# A minibinder for an HU family DNA-binding protein

The target is an HU family DNA-binding protein from the Cyanobacteriota/Melainabacteria group.

Target sequence: MNRAELISEIAELTGQPKTIVSETISTFLHTITGAISKGEKVTLVGFGTFERRNRQARTGRNPRTLAPLRIPSSRVPAFRAGQELKDIVNGSMRQKAFASQTKSSSKPAVKSAKKTSKASKGRKR

Starting binder sequence: SRLERRLRGMSAEESMRVLFEAMREAPSRREEMRLLFAMMQLFIMNNHKSEEVRRRARRRRRRVLRMLG

Here is the predicted structure of the unmutated complex.
Amino acid sequence: MNRAELISEIAELTGQPKTIVSETISTFLHTITGAISKGEKVTLVGFGTFERRNRQARTGRNPRTLAPLRIPSSRVPAFRAGQELKDIVNGSMRQKAFASQTKSSSKPAVKSAKKTSKASKGRKR
Amino acid sequence: SRLERRLRGMSAEESMRVLFEAMREAPSRREEMRLLFAMMQLFIMNNHKSEEVRRRARRRRRRVLRMLG
């Protein structure tokens, strides 16, 4: 999925003009870029943190001449995934897991629905 | 909407958490995208330097949150 496809889907599903969706995405990304370029962190809870990392200058050794070699410092953008995102990607947590109020209202006994904790009386309607 | 009312008075960080959770629990792709759009507007309204941009984001966020029911 590329950016144009994402814009089209959001516009269709939100009822918003593509121009407004495109502007919103651009502004969102630009705001993140501006913050991290100043050394601030941008944390999106449940997702991860955008930040700038500094790689320190250090002295190494030229492997051919054995002479000291200076490696200059640098600044790079970085993203640190939060634990929830890591778990989803690794397969230890499904993205639909929190809609799982239907899936395993219980647990390992039966399809993980170990004891009809779903208030099996359902007659309250 | 009840979500919009719940977000009043919350810090920006807490509001983002609540919206992210709502997005992950969304019953349809349509609601998911509406919440994603609201999350972007919430971020912009709390972090952009331009008052005019922040004001537009707040209005756009409010409008889309009303669509959630």

All structures and binding effects described here are computed predictions, not measurements.

## Helix 3 and its neighbors

Next to the starting design, which serves as the first reference, the Gln41Phe mutant is predicted to bind far worse. Gln41, in binder helix 3, hydrogen-bonds to target Thr24. Phenylalanine cannot form that bond, which may be why no reliable complex emerges.

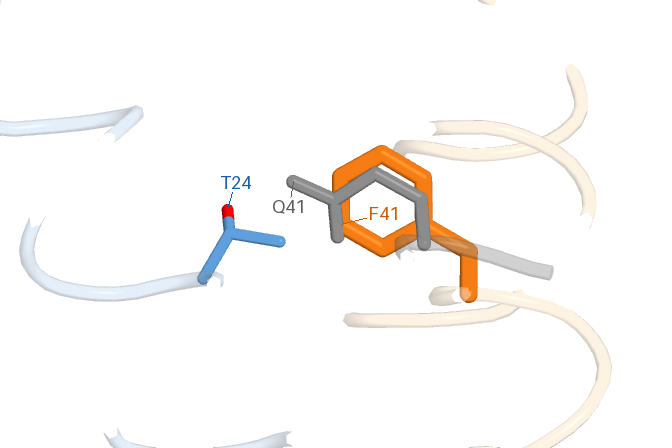
Gln41Phe beside target Thr24, with the old side chain gray, the new one orange and target residues blue. Only one of the repeated predictions is pictured each time, with dashes for its possible hydrogen bonds; the text goes by what most predictions agree on, which may be fewer bonds.

With Glu21Lys, Phe37Arg, Phe43Trp and Arg56Tyr in place, the binder is expected to fall far short of the reference. Glu21 has no lasting contact, but Phe37 lies against target Gln16, Ile20, Val21 and Thr24, Phe43 against Phe28, Thr31, Ile32 and Val42, and Arg56 pairs with Glu23. The mutant has no dependable pose. Charge on a greasy patch, added bulk and a lost salt bridge are all possible causes.

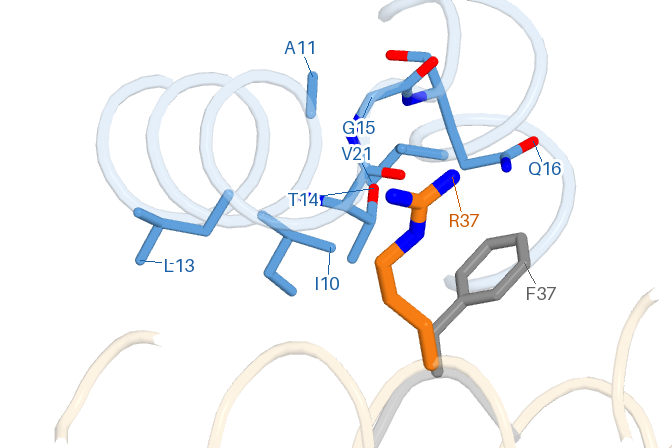
Phe37Arg, overlaid on the earlier pose, near target Ile10, Thr14, Gln16 and Val21.

Modelling places the combination of Arg17Phe, Arg29Met, Met40Phe and Met67Ser far below the reference. Originally Arg17 rests on target Val45, Arg29 pairs with Glu9 and leans on Leu13, Met40 meets Thr24, Ile25 and Phe28, and Met67 grazes Thr14. The mutant's placement is uncertain, and no single replacement can be blamed.

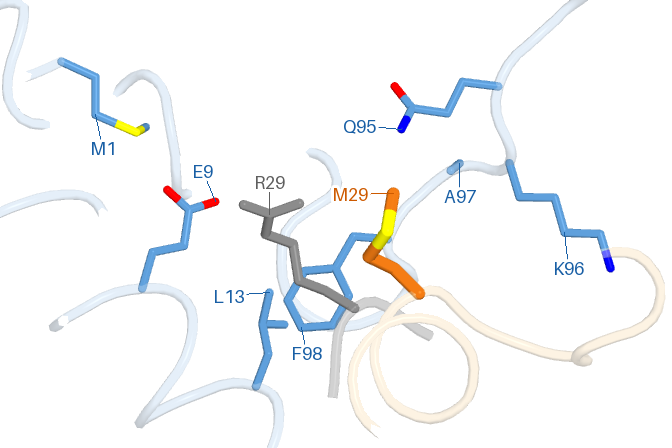
Arg29Met near target Glu9, Leu13 and Phe98.

The Phe37Leu mutant is predicted to gain affinity, and it becomes the reference. The smaller side chain trades target Ile20, Val21 and Thr24 for Ile10 and Thr14, while keeping Gln16. Binder Gln41 now packs against Thr24 and Val64 against Gln16, although Arg17 leaves target Val45. A branched aliphatic group seems to fit between these target helices better than a flat ring.

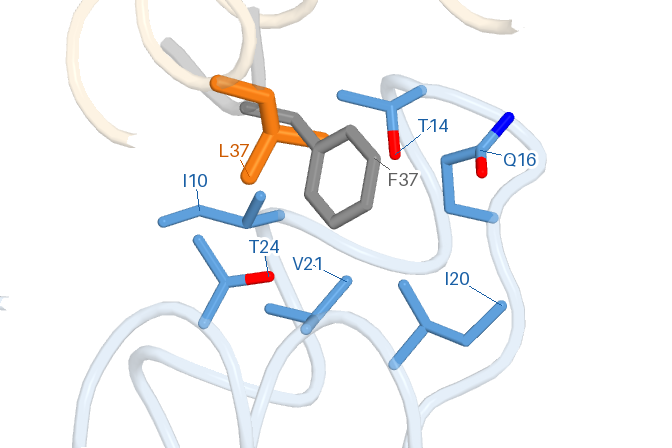
Phe37Leu among target Ile10, Thr14, Gln16, Ile20, Val21 and Thr24.

## The rim of the interface

Compared with this reference, Phe20Arg binds less well in the model. In binder helix 2, Phe20 covers target Val45 and Gly46, whereas arginine reaches only Val45. A backbone hydrogen bond from binder Glu25 to target Lys96 also disappears. A ring probably covers the exposed glycine better than a flexible, charged chain can.

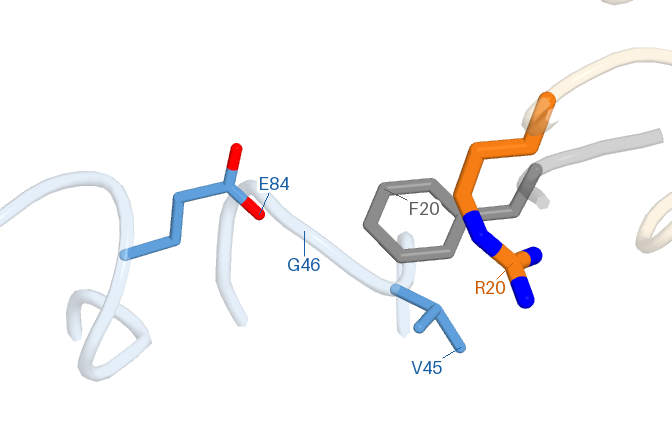
Phe20Arg near target Val45, Gly46 and Glu84.

With His48Tyr, the binder is predicted to underperform the reference by a wide margin. His48, in the loop after helix 3, only brushes target Thr27, His30 and Thr31, yet the mutant has no convincing pose. Such faint contacts do not explain the result.

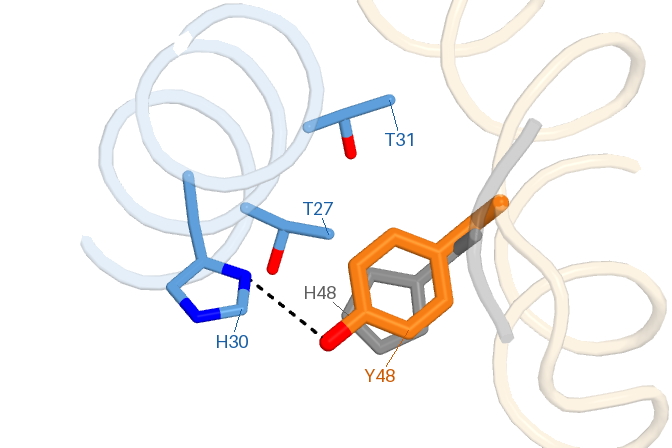
His48Tyr near target Thr27, His30 and Thr31.

The calculation ranks Asn47Gln far below the reference. At the end of helix 3, Asn47 skims target Thr31, and the longer glutamine packs against it. The binder shifts, gaining some packing elsewhere but losing hydrogen bonds from its Glu25 and Ala26 to target Lys96, and from its Arg34 to the Thr14 backbone. One extra methylene may be enough to unseat the helix.

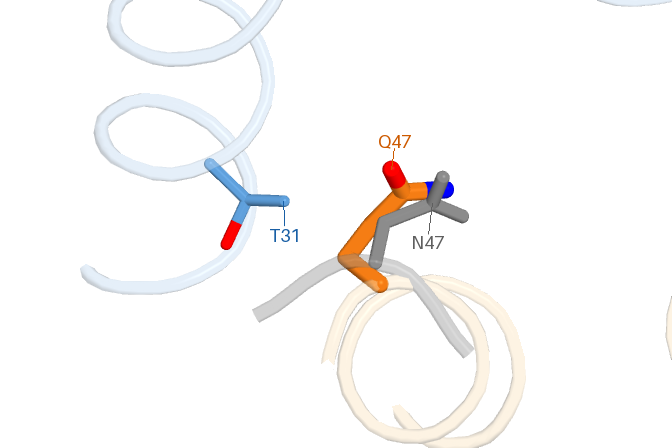
Asn47Gln beside target Thr31.

Pro27Trp is expected to lose a great deal of affinity. Pro27, in the loop before helix 3, lightly touches target Lys96, Phe98 and Ser100, while tryptophan finds no stable partner. The pose again moves, and the same three hydrogen bonds vanish. The loop may be unable to accommodate so large a ring.

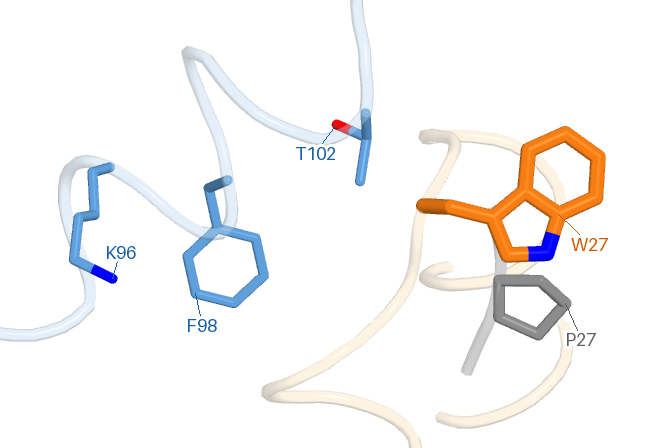
Pro27Trp near target Lys96, Phe98 and Thr102.

## The central helix and its flanking charges

Next to the reference, the mutant carrying Ser28Arg, Arg34Gln, Met40Tyr and Arg63Lys is predicted to bind much more weakly. Ser28 and Arg63 hardly meet the target, but Arg34 bonds to the target Thr14 backbone and Met40 sits on Thr24, Ile25 and Phe28. No trustworthy pose remains. This second aromatic at position 40 may crowd the site, though neither is tested alone.

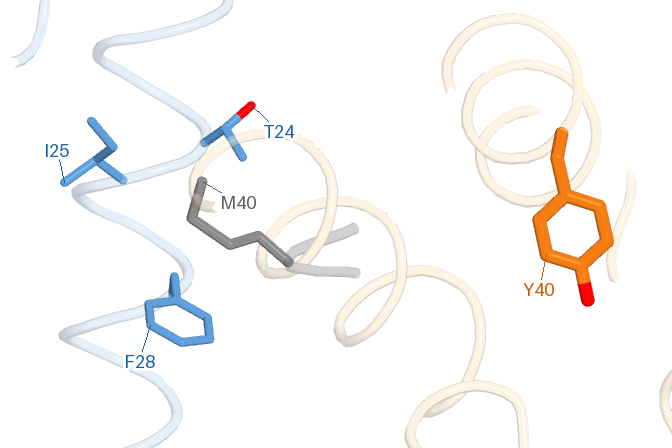
Met40Tyr, overlaid on the earlier pose, beside target Thr24, Ile25 and Phe28.

With Arg56Lys, the binder roughly matches the reference in predicted binding and is not carried forward. Both side chains reach from helix 4 to form a salt bridge with target Glu23, suggesting that charge matters more here than shape.

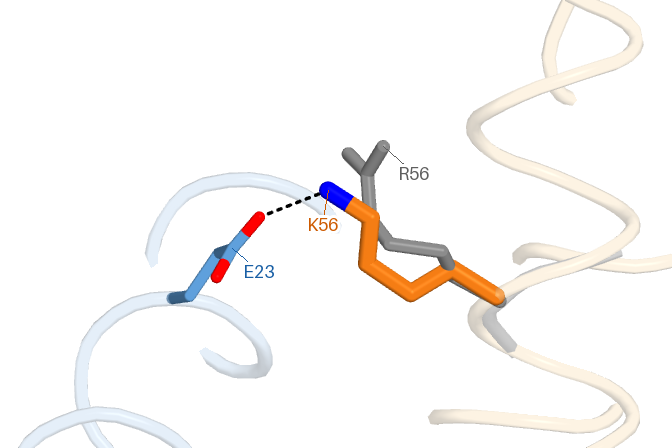
Arg56Lys beside target Glu23.

Modelling puts the combination of Ala26Leu, Leu37Ala, Gln41Tyr and Phe43Leu far beneath the reference. The original residues bond to target Lys96 and Thr24 and supply two hydrophobic anchors, and the mutant cannot be placed with confidence. Shrinking both anchors, Leu37 and Phe43, could leave gaps, but the four effects cannot be separated.

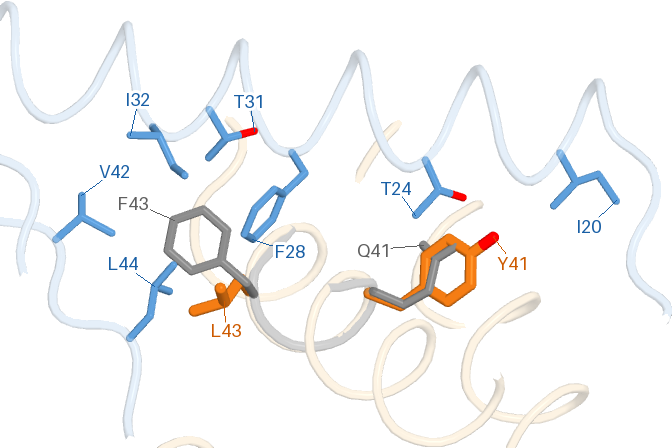
Phe43Leu and Gln41Tyr, overlaid on the earlier pose, near target Thr24, Phe28, Ile32 and Val42.

## Facing the target's loops

The Glu32Ser mutant is predicted to lose affinity. Glu32, early in helix 3, lies against target Phe98, whereas serine has no persistent contact. Binder Ala26 loses its bond to target Lys96, though Arg24 gains packing on Glu84. Besides its shorter reach, serine's low helix propensity may contribute.

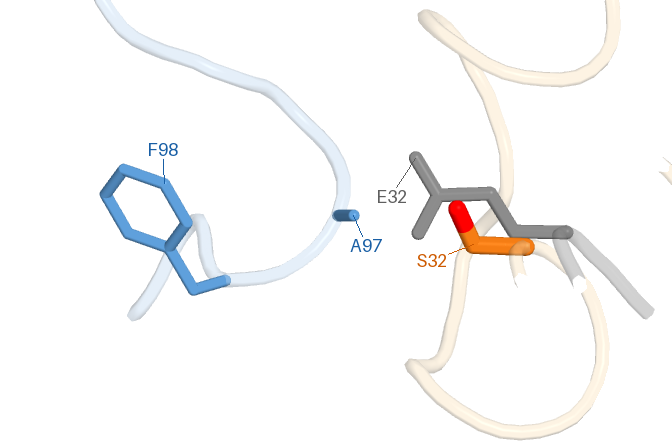
Glu32Ser near target Ala97 and Phe98.

Relative to the reference, Pro27Ser binds about equally well in the model, and the reference stays. Serine, like proline, just brushes target Lys96 and Phe98, and losing the bond from binder Glu25 to Lys96 has no evident cost. This supports bulk as the problem with tryptophan.

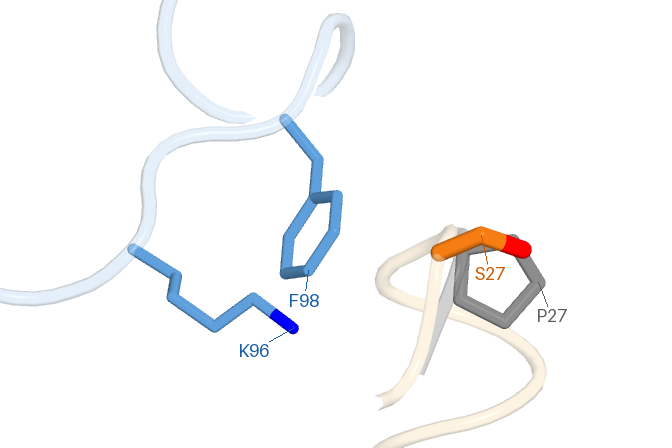
Pro27Ser near target Lys96 and Phe98.

With Met39Tyr in place, the binder is predicted to outbind the reference, and replaces it. Met39 in helix 3 makes no regular contact, but tyrosine hydrogen-bonds to the target Val45 backbone and packs against Phe47. Binder Met16 and Arg17 settle on Val45, and Arg17 pairs with target Glu84. These gains apparently outweigh the lost hydrogen bonds to target Lys96 and Thr14. Tyrosine's ring can bury surface while its hydroxyl satisfies a backbone group.

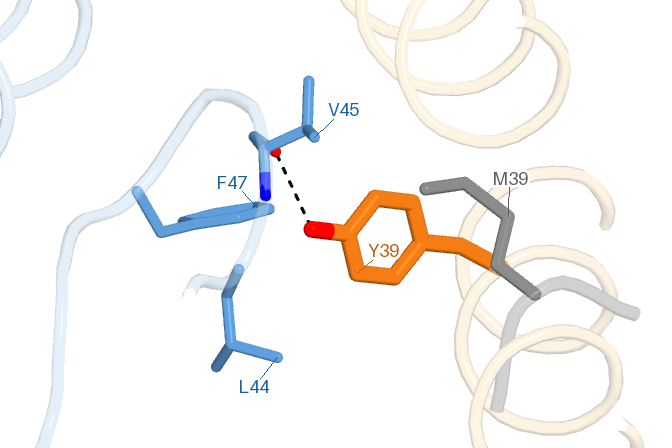
Met39Tyr beside target Leu44, Val45 and Phe47.

## Along the binder's helices

The calculation places the mutant with Glu32Ala, Arg34Leu, Gln41Tyr and Leu42Asn above the reference, and all four are carried forward. Glu32 has by now lost its contact, and helix-friendly alanine grazes target Ala97. Leu34 packs on Thr14 as arginine did, and position 42 has no steady partner before or after. Tyr41 keeps the packing and hydrogen bond with Thr24, a bond phenylalanine cannot offer.

Binder Arg24 also gains packing on target Gln95 and hydrogen bonds to the backbone of Arg94 and Lys96, while a few contacts with Gln16 and Thr24 lapse. The credit belongs to the group, especially as Gln41Tyr also occurs in an earlier, poorly ranked combination.

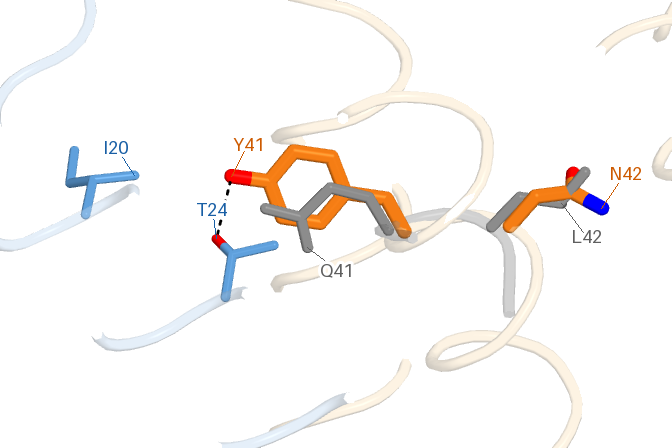
Gln41Tyr and Leu42Asn near target Ile20 and Thr24.

Arg29Pro is expected to bind far more weakly than the reference. Arg29, at the start of helix 3, forms a salt bridge with target Glu9 and lies against Leu13 and Phe98. Proline retains none of this, and the binder adopts a different pose. The missing charge and reach are likely causes, and proline may also alter the backbone.

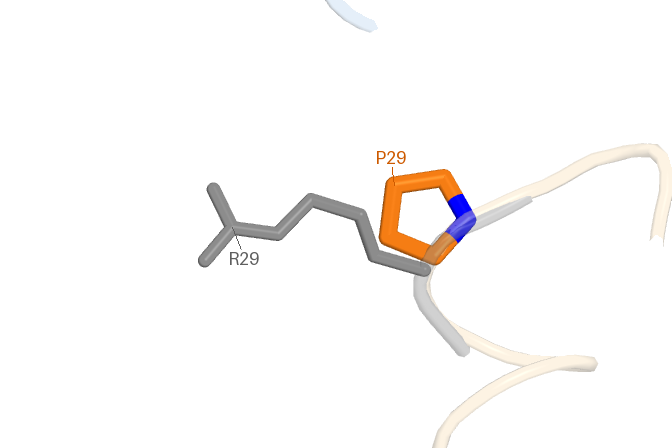
Arg29Pro, with the old binder overlaid on the new pose and no target residue near enough to draw.

Next to the reference, Val53Thr is predicted to bind about as well, and is not retained. Both similarly sized side chains, in helix 4, only skim target Thr27, so the added hydroxyl appears to matter little.

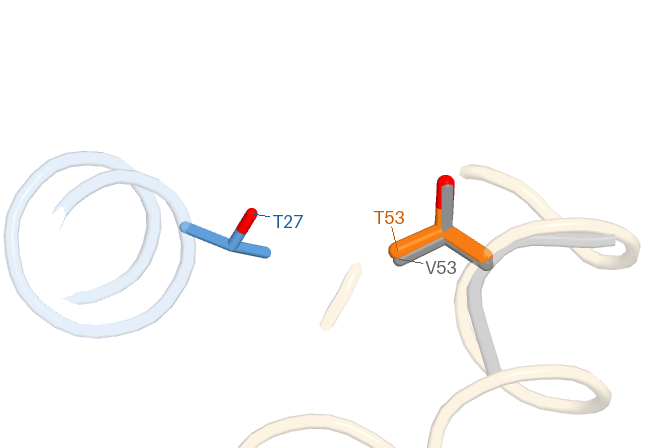
Val53Thr beside target Thr27.

## What the target wants

The best design carries Glu32Ala, Arg34Leu, Phe37Leu, Met39Tyr, Gln41Tyr and Leu42Asn. Its modelled interface is confident, and its predicted binding is far better than that of the starting design.

Final binder sequence: SRLERRLRGMSAEESMRVLFEAMREAPSRREAMLLLLAYMYNFIMNNHKSEEVRRRARRRRRRVLRMLG

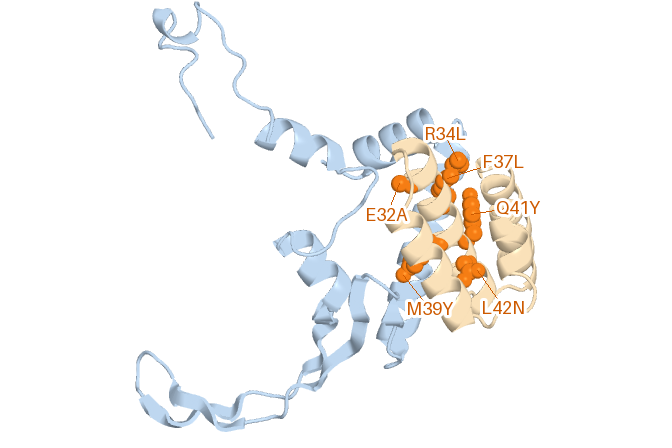
The final complex, with the target pale blue, the binder pale orange and side chains changed from the start as orange spheres.

The predictions favor a hydrophobic face on binder helix 3: Leu37 against target Ile10 and Thr14, and Met40, Phe43 and Ile44 around target Phe28. Beside these, they favor hydrogen-bonding side chains, with Tyr39 reaching the target Val45 backbone and Tyr41 reaching Thr24. On helix 2, Phe20 covers target Gly46 and Arg24 engages the loop from Met93 to Lys96. Positive charges flank this core, with binder Arg29 facing target Glu9, and Arg60 and either arginine or lysine at 56 facing Glu23.

The predictions disfavor arginine at binder position 20, proline at 29, serine at 32 and phenylalanine at 41. They also argue against larger side chains at 27, 47 and 48, even though the original residues there scarcely touch the target.